Q: The target is a nuclear transport factor 2 family protein from Bacteroidota, or possibly one domain of it.

Its sequence: MVETKIKEIWETYRACWSEANTAGRENKLNQIIAEDFEFYDPNIDLDGSQKLSDYMAQFQKDFPDCTFTITDFMIHHDRSLAHWDMVNSDKEVVGNGSDFAFYSDGKLKAVSSFFKES

The starting minibinder, 91 residues long: MSEKKKELAEKLLKLIERLEEGFSEPNEFAKQIVRTAKRFVVRKVEEMTDKQADILDRILDSKVENMLKQPEKAGANILKLMRIVSKVAKL

What is the site like?

A: It has a hydrophobic centre, including the target's Phe59, Phe63, Met86, Val94 and Phe115, and a polar rim that includes Asp90 and Glu92. The binder covers it mainly with helix 2, supported by helix 4. All structures and binding changes here are computed predictions, not laboratory measurements.

Q: In the first trial, does Ile59→Val make this a better binder?

A: No, predicted binding is about the same. Binder position 59 lies in helix 3, where neither side chain keeps contact with the target. The starting sequence remains the working design.

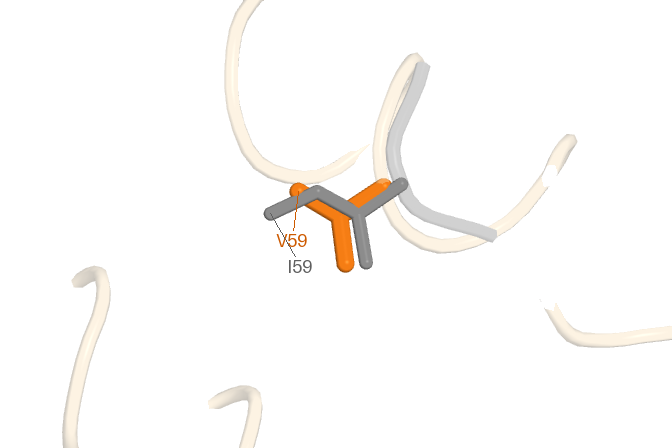
Ile59→Val is shown with the old side chain gray and the new orange; target residues, blue in close-ups, are too distant to appear. In every panel, a dashed line is a polar contact in that particular model; some don't hold up in repeat predictions, and the text doesn't count them.

Q: Would Gly75→Asn/Leu79→Lys help or hurt the interaction?

A: Hurt, and badly, in the prediction. In helix 4, Leu79 rests against the target's Phe63 and Cys66, whereas lysine turns to form salt bridges with the target's Asp65 and Asp90. Asn75 adds a hydrogen bond to that same Asp65, but binder Met82 leaves target Val94. Exposed polar bonds may be poor compensation for hydrophobic packing, though neither mutation is tested alone.

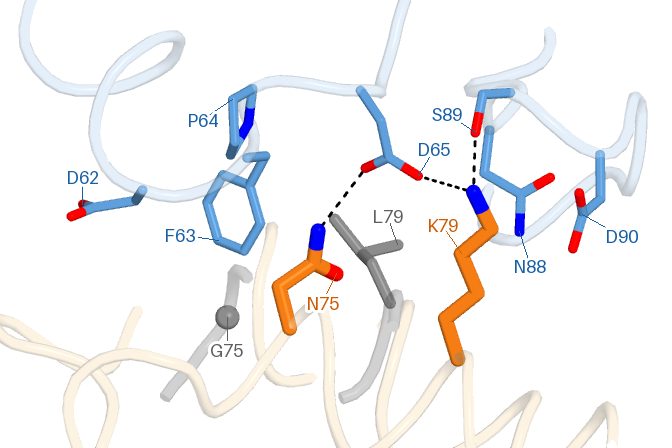
Gly75→Asn/Leu79→Lys is shown with target residues including Phe63, Asp65 and Asp90.

Q: Is the Gln32→Thr/Gly75→His variant likely to gain or lose affinity?

A: It is predicted to lose a great deal. Gln32, in helix 2, hydrogen-bonds to the target backbone at Asn96 and Lys116, and threonine may be too short to do so. Histidine adds bulk where Gly75 grazes target Asp62 and Phe63. The variant cannot be placed reliably, so the cause is uncertain.

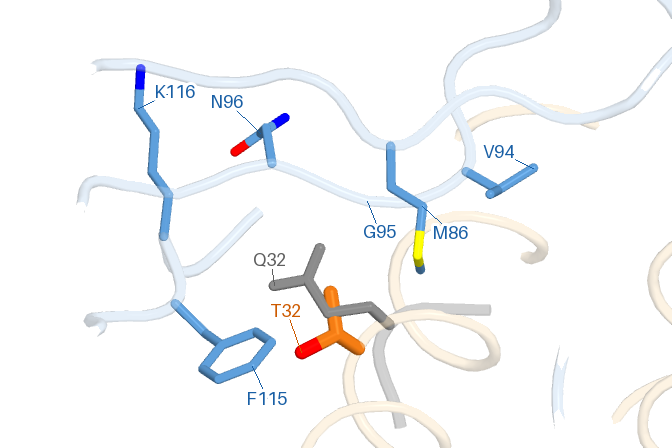
Gln32→Thr is shown near target Gly95, Asn96, Phe115 and Lys116.

Q: Does Gln32→Leu alone make a better binder?

A: No, a worse one, as modelled. Leucine still lies against the target's Gly95 and Phe115 and also reaches its Trp84, but cannot make glutamine's hydrogen bonds. That suggests the amide is worth more here than extra hydrophobic surface.

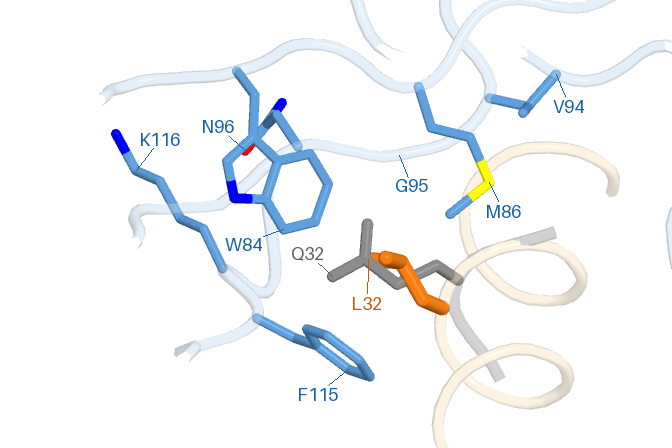
Gln32→Leu appears with target Trp84, Gly95, Asn96, Phe115 and Lys116.

Q: Would Thr36→Phe/Phe40→Val help or hurt?

A: It is predicted to hurt severely. Along helix 2, Thr36 hydrogen-bonds to the backbone of target Val94, and Phe40 leans on target Glu92. No trustworthy arrangement emerges for the variant. A ring at binder position 36 might crowd the target strand, but its effect cannot be separated from the valine's.

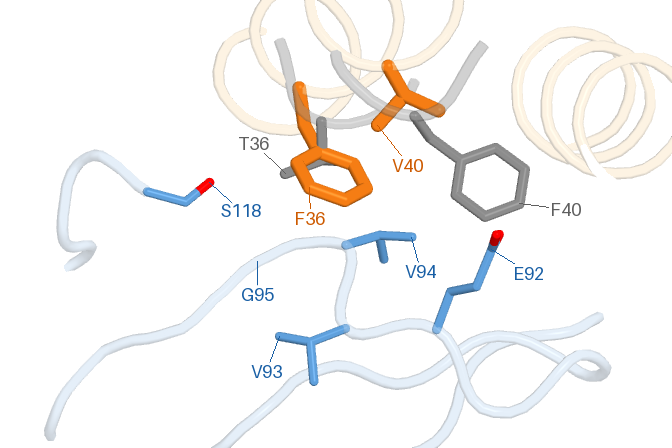
Thr36→Phe/Phe40→Val is shown beside target Glu92, Val93, Val94 and Gly95.

Q: Should Ile33→Trp gain or lose affinity?

A: A large loss is expected. Ile33, in helix 2, nestles among the target's Phe63, Met86 and Val94. Tryptophan is probably too big for that space, although there is no dependable model of its contacts.

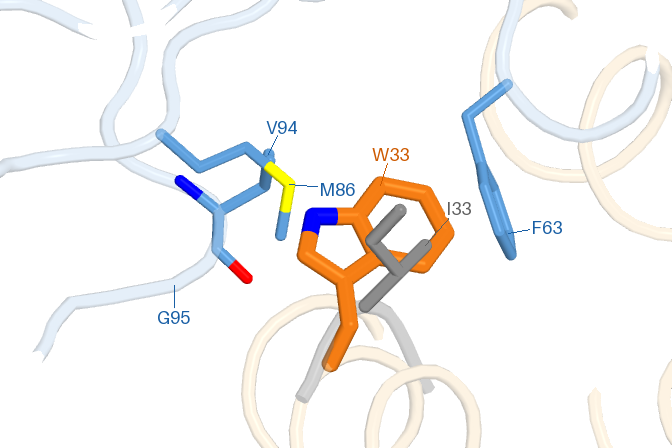
Ile33→Trp is laid onto the earlier design's pose, with target Phe63, Met86, Val94 and Gly95.

Q: Does Thr36→Ala/Phe40→Ser improve the binder?

A: Yes, predicted binding is far better. Ala36 gives up threonine's hydrogen bond but still touches target Val94, while Ser40 hydrogen-bonds to target Glu92, a polar partner replacing a ring. Binder Lys44 gains a salt bridge to that glutamate, and the backbones of binder Ile33 and target Val94 now share a hydrogen bond, though binder Phe29 loses target Trp17. Smaller side chains plausibly let the helix settle closer to the strand. The pair shares the credit and enters the working design.

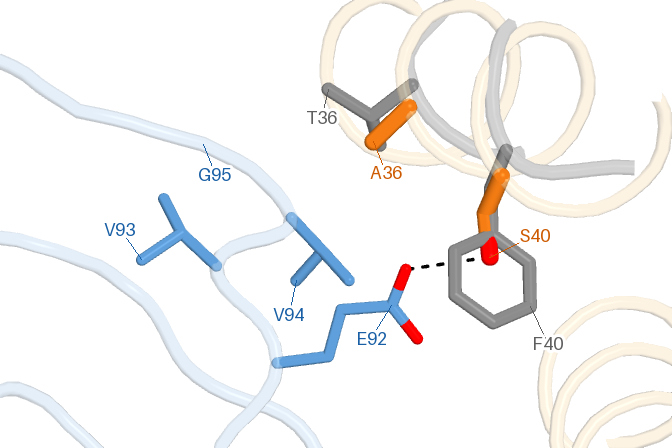
Thr36→Ala/Phe40→Ser is shown beside target Glu92, Val93, Val94 and Gly95.

Q: Would Ile33→Ala/Ser40→Lys help or hurt?

A: Hurt greatly, by the prediction. Ala33 keeps the backbone hydrogen bond but no longer packs against target Met86 or Val94. Lys40 forms a salt bridge with target Glu92 while binder Lys44 loses its own. The pair may therefore leave a hydrophobic gap while merely relocating a charge interaction.

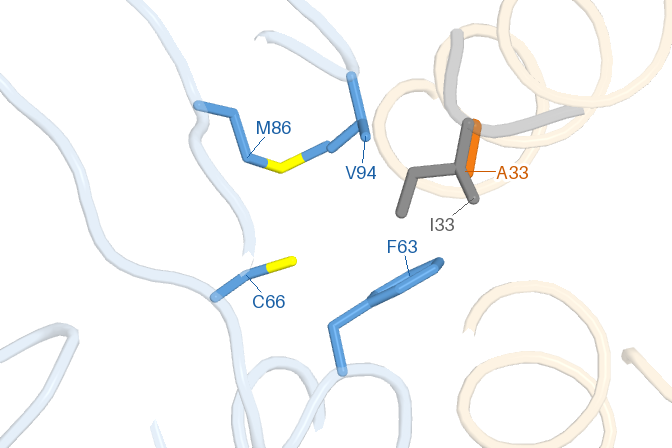
Ile33→Ala appears with target Phe63, Cys66, Met86 and Val94.

Q: Is Arg39→Asn/Gly75→Asn likely to gain or lose affinity?

A: The computed result is a steep loss. Arg39, in helix 2, only brushes target Ser118, and Asn39 finds no lasting partner. Asn75 presses on target Phe63, binder Phe23 loses that ring, and binder Ile33 loses its backbone bond to target Val94. A side chain at binder position 75 may disturb the seating, but this trial does not isolate it.

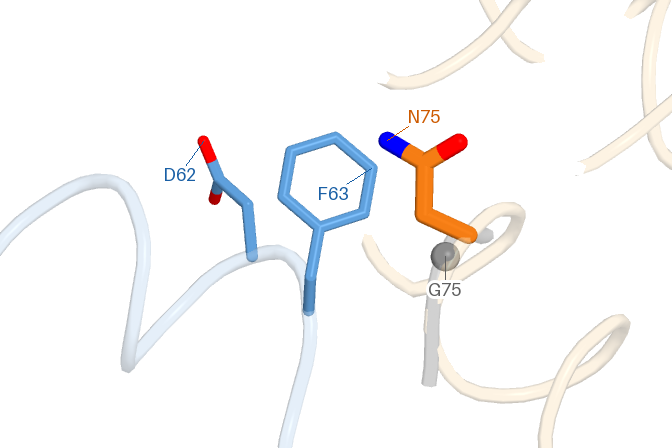
Gly75→Asn is shown with target Asp62 and Phe63.

Q: Does Ile33→Leu make a better binder?

A: Yes, it is predicted to. Leucine keeps the packing against target Phe63 and Val94 and the backbone hydrogen bond, though it drops target Met86. Elsewhere, binder Asn27 gains contact with target Asn43, and binder Ala76 loses a backbone bond to target Asp62. These exchanges do not clearly explain the gain; perhaps leucine's branching fits better. Leu33 joins the working design.

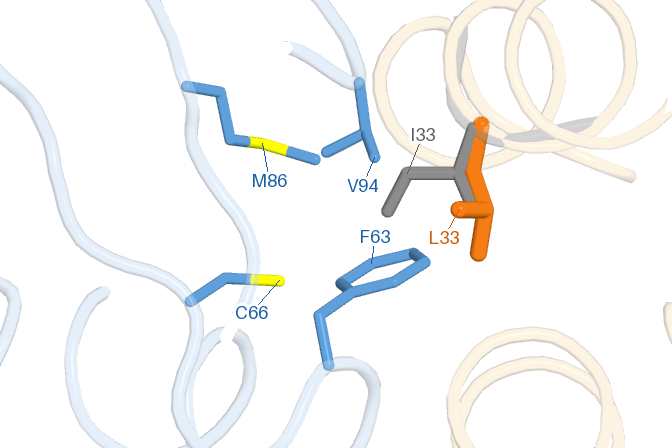
Ile33→Leu appears with target Phe63, Cys66, Met86 and Val94.

Q: Would Met82→Ser/Arg83→Asp help or hurt?

A: Modelled binding suffers heavily. In helix 4, Met82 covers target Glu92 and Val94, contacts that serine loses. Asp83 puts a negative charge near target Asp90, and binder Arg43 loses its salt bridge to target Glu92. Lost packing and repulsion could both contribute.

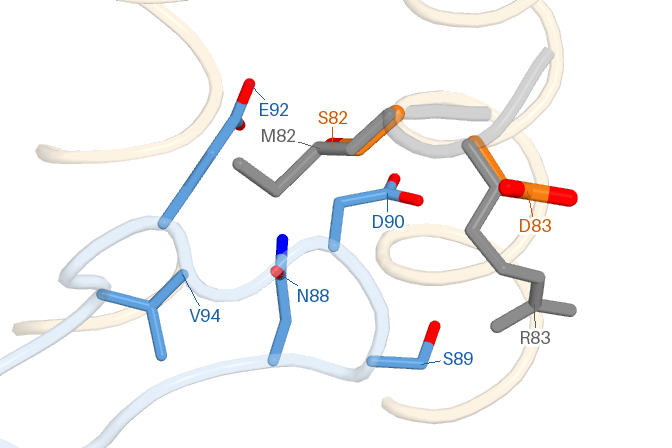
Met82→Ser/Arg83→Asp is shown near target Ser89, Asp90, Glu92 and Val94.

Q: How does Asn27→Phe look: a gain or a loss of affinity?

A: A large predicted loss. Asn27, in the loop before helix 2, sits against target Asn43. Phenylalanine only skims that residue and target Asp62, and binder Ala30 loses target Phe63. This polar edge seems to offer the ring no pocket.

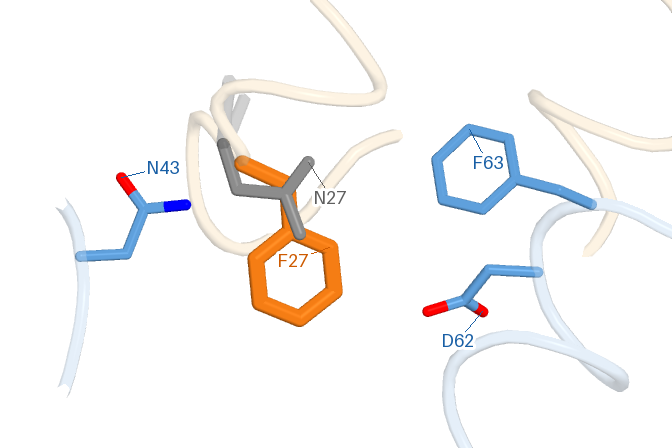
Asn27→Phe is shown with target Asn43, Asp62 and Phe63.

Q: Does Ala36→Tyr/Leu79→Ser make a better binder?

A: No, a far worse one is predicted. Tyrosine spreads over target Val93, Val94 and Gly95 and hydrogen-bonds to Asn96 beside them. Serine leaves the target's Phe63 and Cys66 for its Asp65. Bulk against the strand, the missing leucine, or both may be responsible.

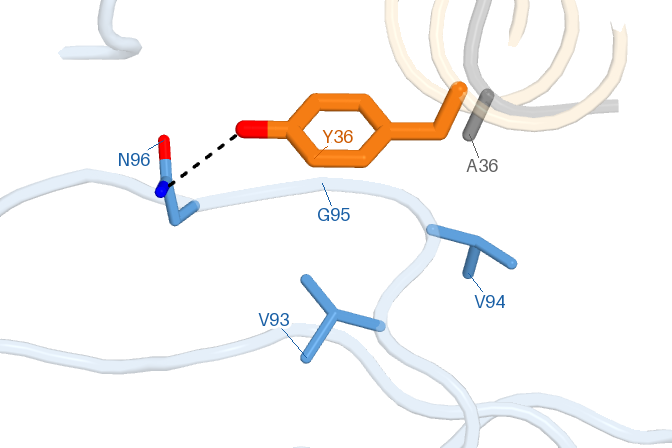
Ala36→Tyr appears with target Val93, Val94, Gly95 and Asn96.

Q: Would Leu79→Met help or hurt?

A: It is expected to hurt a lot. Methionine retains the target's Phe63 and Cys66 and adds its Pro64, so the contacts do not explain the drop. Leucine's branched, less flexible shape may matter.

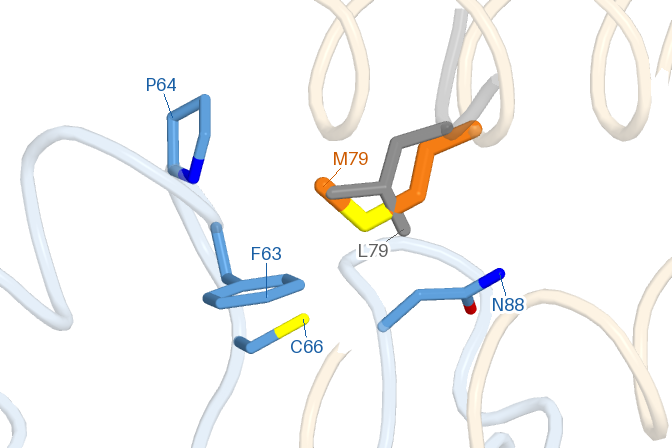
Leu79→Met is shown with target Phe63, Pro64, Cys66 and Asn88.

Q: Is Arg39→Lys likely to gain or lose affinity?

A: Likely neither; predicted affinity holds. Both side chains are positive and make only glancing contact with target Ser118. The working design keeps arginine.

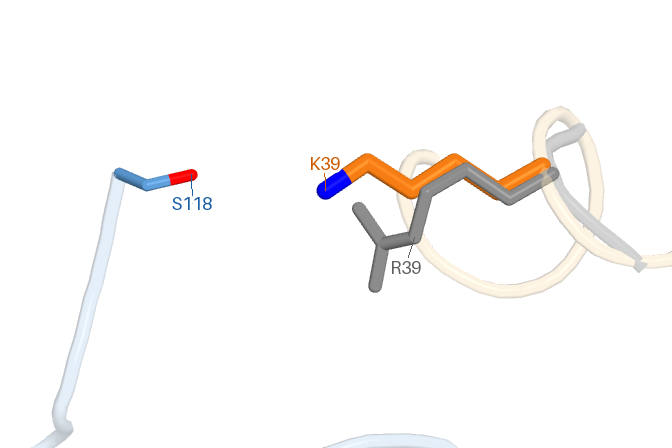
Arg39→Lys is shown with target Ser118.

Q: Does Ala36→Leu improve the binder?

A: No, it is modelled as much worse. Leucine touches target Gly95 as well as Val94, but binder Ala30 loses target Phe63, and binder Arg43 loses its salt bridge to target Glu92. This single mutation supports the inference that bulk here shifts helix 2 out of place.

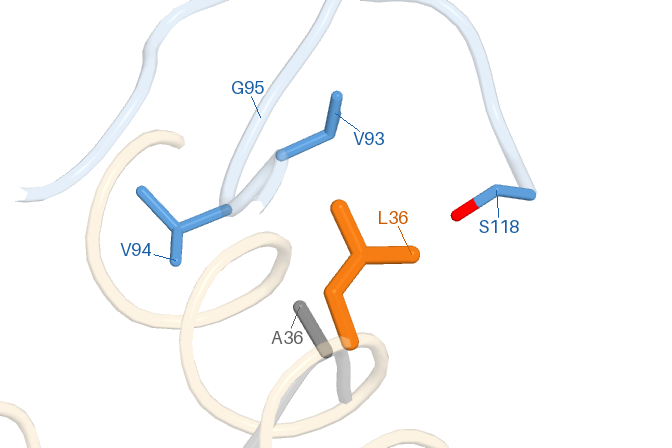
Ala36→Leu appears with target Val93, Val94, Gly95 and Ser118.

Q: Which design is best overall?

A: The one carrying Ile33→Leu/Thr36→Ala/Phe40→Ser. It is predicted to bind far better than the start, with a confidently modelled interface.

Its sequence: MSEKKKELAEKLLKLIERLEEGFSEPNEFAKQLVRAAKRSVVRKVEEMTDKQADILDRILDSKVENMLKQPEKAGANILKLMRIVSKVAKL

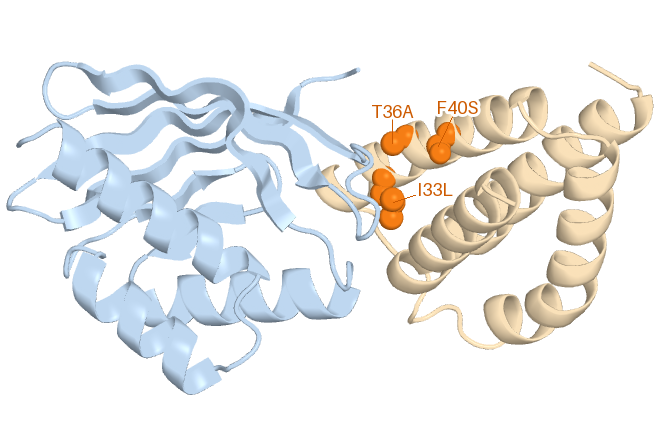
The final complex is shown with the target pale blue, the binder pale orange and the side chains that differ from the start as orange spheres.

Q: What does this target want from a binder?

A: The predictions favor hydrophobic side chains fitted around the target's Phe63 and Val94. The binder's Phe29, never varied, occupies the aromatic centre, supported by Leu33, Leu79 and Met82. Shape appears to count, since leucine beats isoleucine and tryptophan at 33, and methionine at 79.

Along the target strand, they favor a binder with glutamine at 32 to bond to the backbone, and small Ala36 paired with Ser40, which joins Arg43 and Lys44 around target Glu92. They also favor keeping the binder's Asn27 and, on evidence from paired mutations only, Gly75. They disfavor bulk at binder position 36 and, less certainly, negative charge near target Asp90 or trading hydrophobic packing for polar bonds at the rim. Added contacts alone do not ensure better predicted binding.